Student: What is the target, and where does the binder sit on it?

Tutor: It is a transposase IS200-like domain-containing protein from Eubacteriales, possibly just one domain of it. The site spans exposed strands and neighbouring helices, mixing hydrophobic and charged side chains. All structures and binding outcomes here are computed, not measured.

Student: The target sequence is: MLLDLPQRKLQRLKNYDYSQNGAYFVTICTQKQLQLFGKIENKILVLNNAGRMVLDKFAQIPEFYPNISVDKFVVMPNHLHAILMIQRIRTAQGPFPTMQLSDYIHRFKVLTTKLYIEGVRKDSYPPFDKKVWQKSYHDHIIRNEVEYRKIWEYIAINPLKWELDKYYSE

The starting nanobody is: QVQLQESGGGLVQAGGSLRLSCAASGNISSNSIMGWYRQAPGKEREFVAGIQGDLLIYADSVKGRFTISRDNAKNTVYLQMNSLKPEDTAVYYCAAIDFRRRARYWGQGTQVTVSS

Co-folded model of the target and the binder:
């Protein structure tokens, strides 16, 4: 048996100050829950070209922005889940502007929509219905370690229980 | 720091097989995505296959031909590539995305060439 979150690493999790920094569970869904990114068969995630683009661009967020990290995420056929950790901006830390969670999500949606449109034309992406993403996203502020661990486990198990997921469709 | 060392690339005829290995030094969590990307000349680096915990992830173009596996005792990820096609010709990069360390790590790459 492998645990994605083994015995809690006390120092790392205990040292995160939830009162001064942001920790968020986010869910970003495709318009009409269309399965634009691929499929799950027998607990194996098969990503089409669009799903690979989404995975790559979400994983790159910490490379573009110094004050955010992605602690856990998964790309599902019609949505993604993530834990995002946002450090408060300090004026001595560099040239990057102050950004809130909604700014990161907005920029991600804009970038991936642009790339999606190009992909429909030249890389066999599945067509979408007016929009790639729903206008909003779900977010939940993670306030402590117990909540963090529960959400971490949910994200880890979610693809293995896809047929039971509330976003599931054939 | 995490360092990744690939091996197993080479020249093979279409229909043949190769097995790539990627040994990681350092501590990589079971939650990280370890896997393989590839880059053909003039193209962007693209995802091929990965492992995240118990979840196996494949690009649809390789599903059924490539098999990814991991040996946790050796801290090594393998990519078994069967039924190779000339379109699989690329430099193959081992990658690790360690979410706890906010880092993506890349190997130096290994050339895979599939002749027709």
């Amino acid at each position: 048996m492998l645990l994605d979150l083994p015995q809690r690493k006390l120092q790392r999790l205990k040292n995160y100050d939830y009162s001064q920094n942001g920790a968020y569970f986010v869910t970003i869904c495709t318009q009409k829950q269309l399965q634009l990114f691929g499929k799950i068969e027998n607990k194996i995630l098969v990503l089409n070209n669009a799903g690979r683009m989404v995975l790559d661009k979400f994983a790159q967020i910490p490379e573009f922005y110094p004050n955010i990290s992605v602690d856990k995420f998964v790309v599902m056929p019609n949505h993604l889940h993530a834990i995002l950790m946002i450090q408060r901006i300090r004026t001595a830390q560099g040239p990057f502007p102050t950004m809130q969670l909604s700014d990161y999500i907005h920029r991600f949606k804009v970038l991936t929509t642009k790339l999606y449109i190009e992909g429909v034309r030249k890389d066999s992406y599945p067509p979408f219905d007016k929009k790639v993403w729903q206008k909003s996203y779900h977010d939940h502020i993670i306030r402590n370690e117990v909540e963090y661990r529960k959400i971490w486990e949910y994200i880890a198990i979610n693809p293995l229980k896809w047929e039971l997921d509330k976003y599931y469709s054939e | 720091q995490v360092q990744l060392q690939e091996s197993g690339g080479g020249l093979v005829q279409a229909g043949g097989s190769l097995r790539l290995s990627c040994a990681a030094s350092g501590n990589i969590s079971s939650n990280s995505i370890m896997g393989w990307y590839r880059q053909a000349p003039g193209k962007e680096r693209e995802f091929v296959a990965g492992i995240q915990g118990d979840l196996l992830i494949y690009a649809d173009s390789v599903k059924g031909r490539f098999t990814i596996s991991r040996d946790n005792a050796k801290n090594t990820v393998y990519l078994q590539m069967n039924s190779l096609k000339p379109e699989d010709t690329a430099v193959y990069y081992c990658a690790a995305i360690d979410f706890r360390r906010r880092a993506r790590y890349w190997g130096q790459g290994t050339q895979v060439t599939v002749s027709s």

How do they meet?

Tutor: Numbering sequentially along each chain, without an antibody scheme, binder residues 56 to 60, in and just after CDR2, pair backbone to backbone with target Leu45 and Leu47. CDR1 reaches target Lys72 and Trp152, and CDR3 lies against target Val70 and Phe73. Each variant is compared with the parent, the best design so far.

Student: What does S30K/G53N/L55F do?

Tutor: It is predicted to bind much worse, with no reliable pose. Binder Ser30 and Gly53 hardly engage the target, whereas Leu55 rests against target Leu45 and Pro159. Phenylalanine may crowd that spot, but any of the mutations could be responsible.

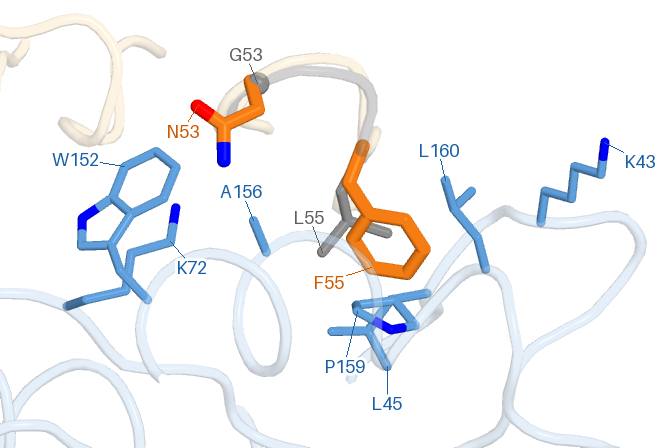
L55F and G53N near target Leu45, Trp152 and Pro159, with old side chains gray, new ones orange and target residues blue. Each close-up shows one of several predicted models, with close polar atoms joined by dashes; the discussion ignores those that don't recur across predictions.

Student: And D54E?

Tutor: Predicted binding is about the same, so the parent stays. Binder Asp54 only grazes target Leu2 and Leu160, and the longer glutamate merely brushes Leu160.

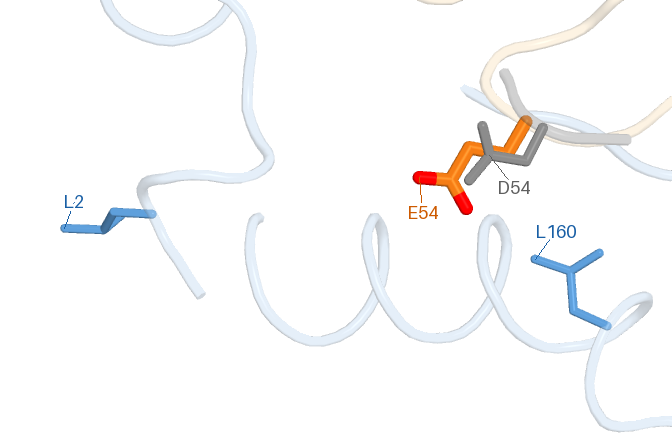
D54E beside target Leu2 and Leu160.

Student: What about Y58V?

Tutor: This variant is predicted to bind better and becomes the parent. Valine keeps the backbone hydrogen bonds to target Leu45 and Leu47 and the contact with Ile44, and adds target Val46, though binder Lys63 leaves Ile44. A compact, beta-branched residue favors strand conformations and probably fits these aliphatic neighbours well.

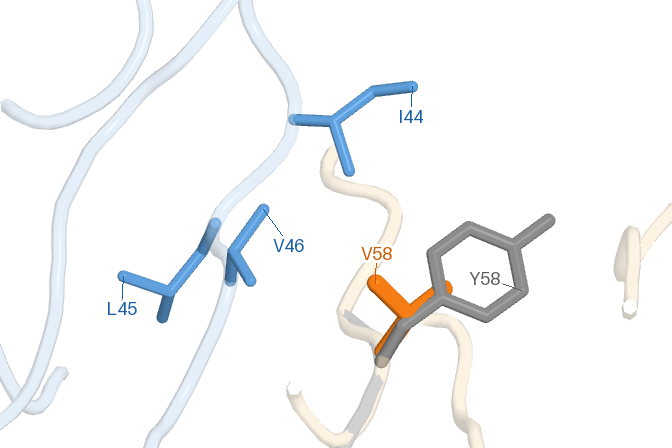
Y58V with target Ile44, Leu45 and Val46.

Student: How does I28D fare?

Tutor: It is predicted to bind worse. Neither side chain holds a steady target contact. Binder Phe47 gains a backbone hydrogen bond to target Arg52, but binder Asn31 loses its bond to the backbone of target Asp71, so CDR1 may be disturbed.

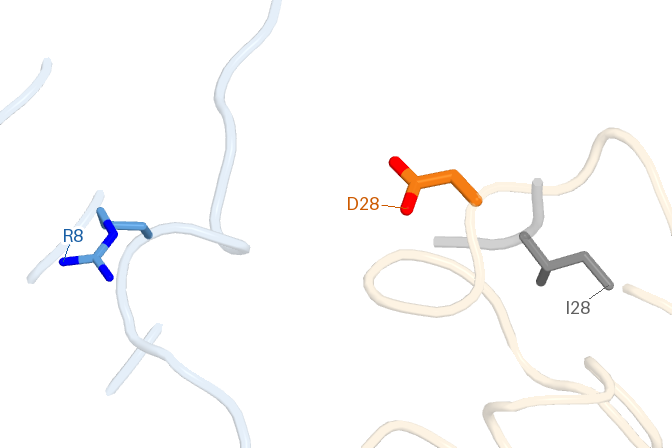
I28D with target Arg8.

Student: What happens with N31D/S32A/F99L?

Tutor: The new variant is predicted to bind better, and all three mutations carry forward. Binder Asp31 still lies against target Lys72 and Trp152, trading the hydrogen bond to Asp71 for a salt bridge with Lys72. Leu99 keeps phenylalanine's contacts with target Ala59, Val70 and Phe73 and adds Pro62. Position 32 stays off the interface, while binder Ile33 now meets target Phe73 and binder Arg100 meets target Asp71. Charge pairing and snugger packing are both plausible causes, but cannot be separated.

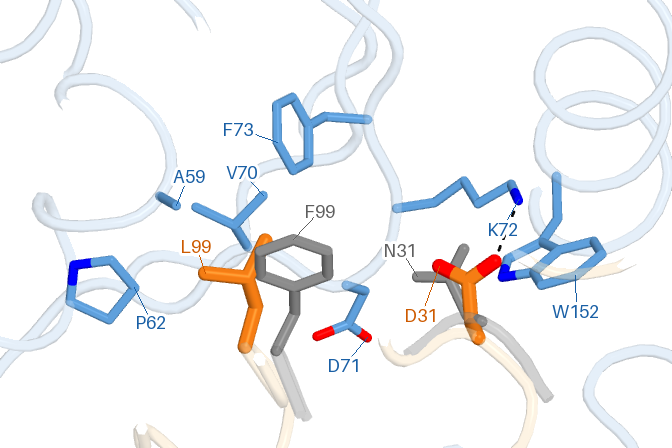
F99L and N31D with target Pro62, Val70, Lys72, Phe73 and Trp152.

Student: And S29R/A59L/R104S?

Tutor: That combination is predicted to bind worse. Binder Arg29 gains a salt bridge to target Asp71, but Ser104 offers target Glu63 only a hydrogen bond where arginine made a salt bridge. Leu59 leans on target Arg52 as alanine did. The weaker pairing at 104 or the bulk at 59 may outweigh the gain.

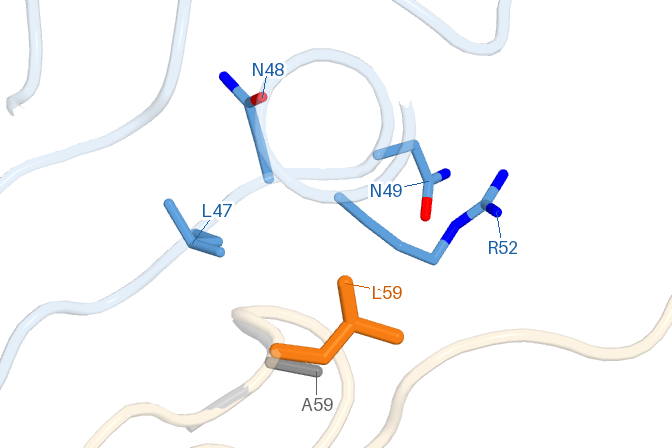
A59L near target Leu47 and Arg52.

Student: What does L55Q do?

Tutor: Glutamine there is predicted to bind worse. It keeps target Pro159 and hydrogen-bonds to the backbone of target Lys43, but gives up Leu45, and some CDR3 contacts also go. The polar bond apparently does not repay the lost hydrophobic packing.

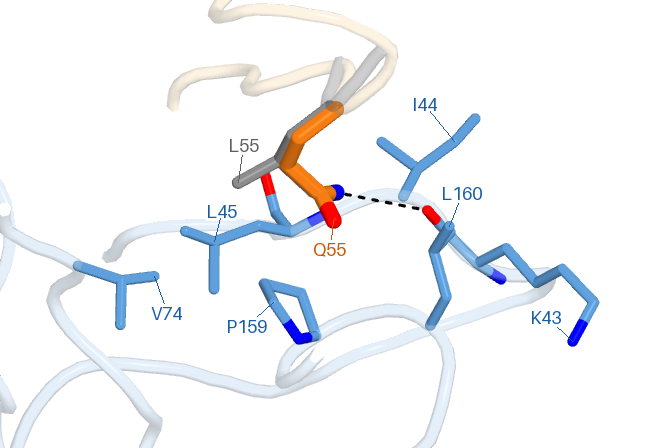
L55Q with target Lys43, Leu45 and Pro159.

Student: How about I28R?

Tutor: It is predicted to bind much worse. Position 28 still has no steady target contact, yet the pose shifts: binder Asp60 stops packing against target Leu47 and Asn48, and binder Arg102 loses its bond to the Pro62 backbone of the target. Since either charge does harm, Ile28 may help hold CDR1 in shape.

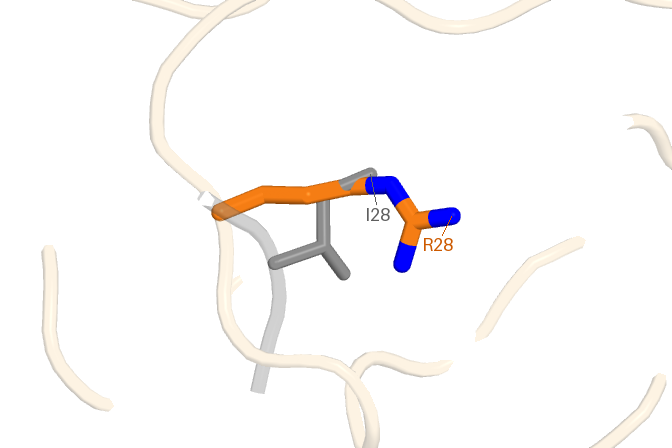
I28R, with no target residue close enough to draw.

Student: And R101S?

Tutor: This one is predicted to bind much worse than the parent. The pose moves, and binder Asp60 again loses its packing on target Leu47 and Asn48. Neither arginine nor serine at 101 touches the target steadily, so direct contacts do not explain the drop.

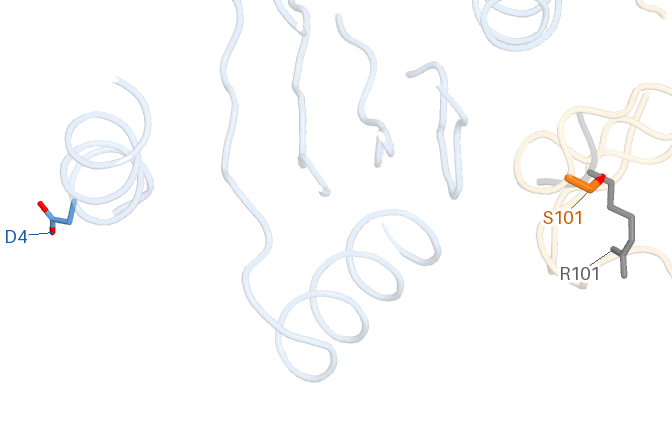
R101S with target Asp4.

Student: What about A59S?

Tutor: With serine, the nanobody is predicted to bind better, and this becomes the parent. Binder residue 59 still sits against target Arg52 and now hydrogen-bonds to it too. A hydroxyl can accept a bond from arginine while adding little bulk, which likely explains the gain.

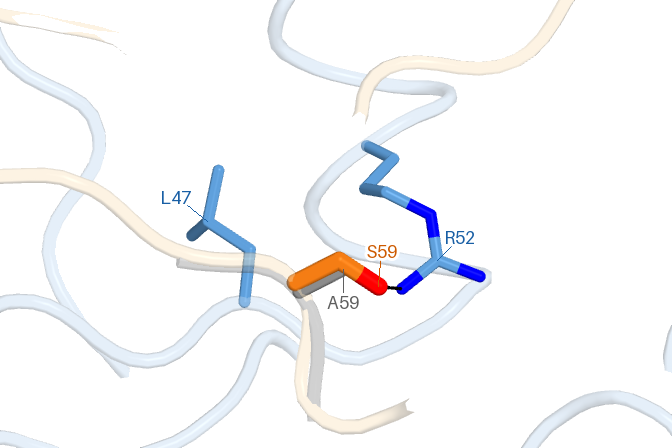
A59S with target Leu47 and Arg52.

Student: How does I28Y/D31Y/Q52F fare?

Tutor: It is predicted to bind much worse, and no dependable pose emerges. Aromatic rings can replace neither binder Asp31's salt bridge with target Lys72 nor binder Gln52's hydrogen bond to the backbone of target Phe73. Ile28 goes too, so the blame cannot be assigned.

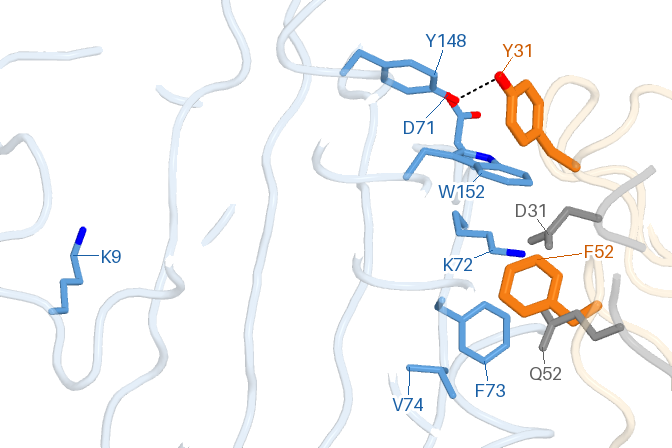
D31Y and Q52F near target Lys72, Phe73 and Trp152.

Student: And R100A?

Tutor: It is predicted to bind about as well as the parent, which stays. Binder Arg100 forms a salt bridge with target Asp71 but also presses against the positive target Lys9 and Arg12. Alanine just skims target Val70. Perhaps the attraction and repulsion it removes roughly cancel.

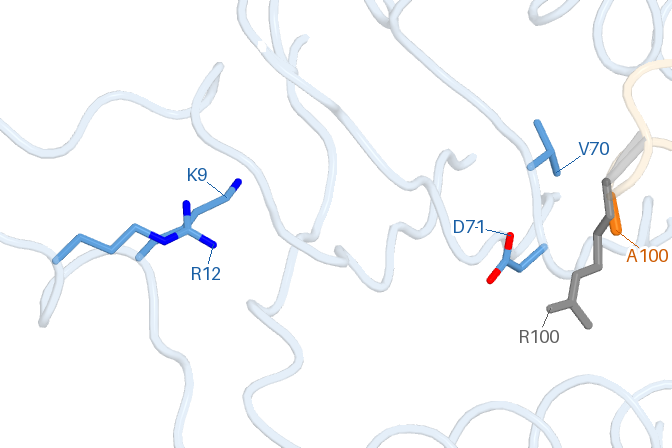
R100A with target Lys9, Arg12, Val70 and Asp71.

Student: What does Q52Y/L55S/I57K do?

Tutor: The variant is predicted to bind much worse, without a trustworthy pose. In the parent, binder Leu55 and Ile57 together cover target Leu45, Leu47 and Pro159. Serine and lysine are poor partners for that oily surface, though replacing Gln52 may matter as well.

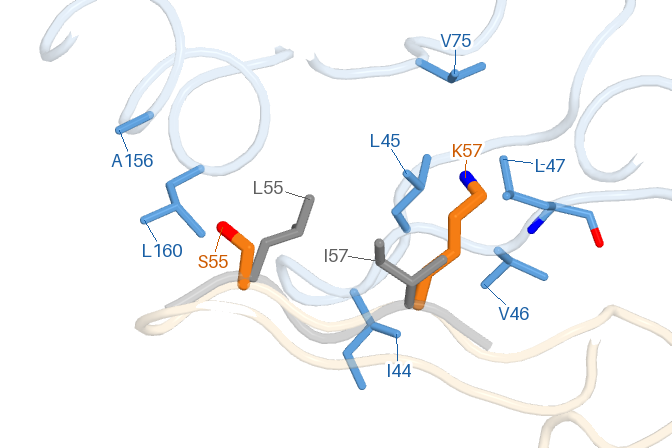
I57K and L55S near target Leu45 and Leu47, with the variant laid onto the parent's pose.

Student: What about D31N/I57S/R101I?

Tutor: This set is predicted to bind much worse, with no convincing placement. It removes the charge facing target Lys72, the isoleucine covering target Leu45 and Leu47, and binder Arg101, here close to target Arg8. Asn31 gave a pose in earlier designs, so I suspect the other mutations more.

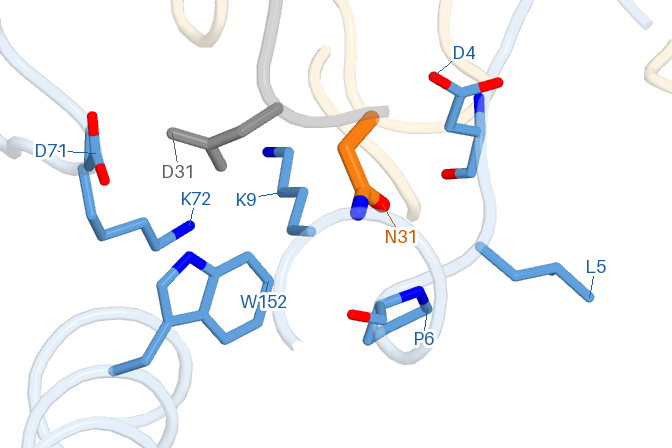
D31N near target Asp71, Lys72 and Trp152, with the variant laid onto the parent's pose.

Student: And G26I?

Tutor: It is predicted to bind worse, although binder Asp31 gains a hydrogen bond to target Trp152. Position 26 has no stable target contact either way. Glycine may allow a backbone shape at the start of CDR1 that isoleucine resists.

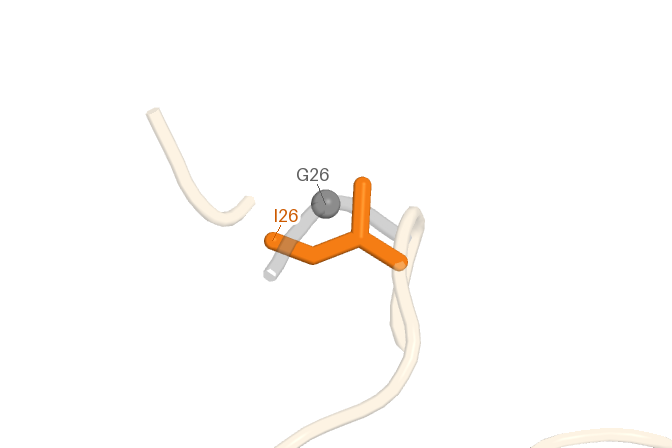
G26I, with the parent laid onto the new pose and no target residue close enough to draw.

Student: How does R100T fare?

Tutor: Predicted binding is essentially unchanged, and the parent is kept. Arginine's contacts with target Lys9, Arg12 and Asp71 give way to a backbone-to-backbone hydrogen bond with target Val70.

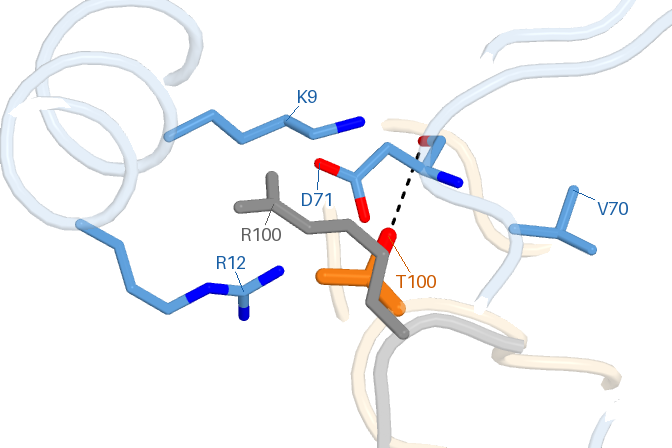
R100T with target Lys9, Arg12, Val70 and Asp71.

Student: And R100S?

Tutor: It too is predicted to bind about the same. Serine drops the same contacts and makes the same backbone bond to target Val70. With alanine and threonine also neutral, the side chain here seems to matter little.

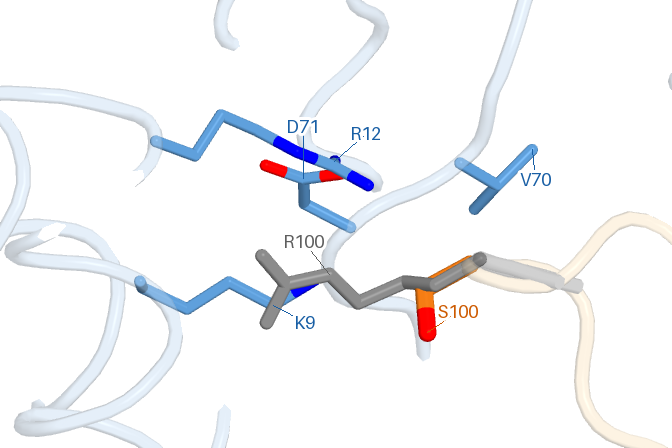
R100S with target Lys9, Arg12, Val70 and Asp71.

Student: Which design is best overall?

Tutor: The one carrying N31D/S32A/Y58V/A59S/F99L. It is predicted to bind much better than the start, with a confidently modelled interface. Its sequence is: QVQLQESGGGLVQAGGSLRLSCAASGNISSDAIMGWYRQAPGKEREFVAGIQGDLLIVSDSVKGRFTISRDNAKNTVYLQMNSLKPEDTAVYYCAAIDLRRRARYWGQGTQVTVSS

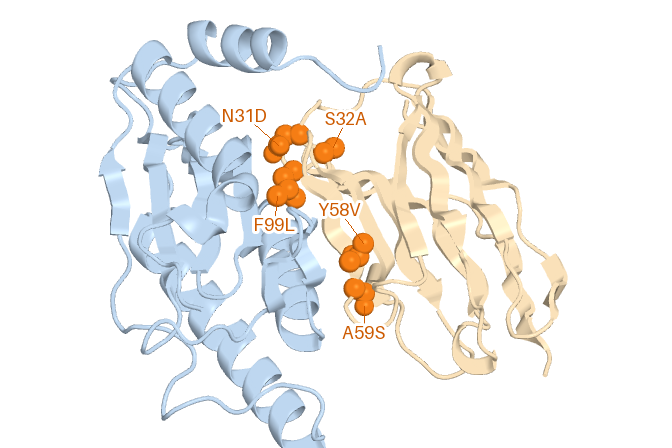
The final complex, target pale blue and binder pale orange, with side chains that differ from the start as orange spheres.

Student: So what does this target want from a binder?

Tutor: The predictions favor a CDR2 strand paired with target residues 45 to 47 and lined with aliphatic side chains: binder Leu55, Leu56, Ile57 and Val58. Beside it, they favor a small hydrogen-bonding serine at 59, facing target Arg52.

The best design also has Asp31 against target Lys72, Leu99 on the patch around target Val70 and Phe73, Gln52 bonded to the target backbone, and Arg104 paired with target Glu63. These were only changed alongside other positions, so their individual worth is less certain.

Binder positions 54 and 100 tolerate the substitutions tried. The predictions argue against a polar residue at 55, a charge at 28, or replacing Gly26 or Arg101, even though those last three positions make little or no direct contact with the target.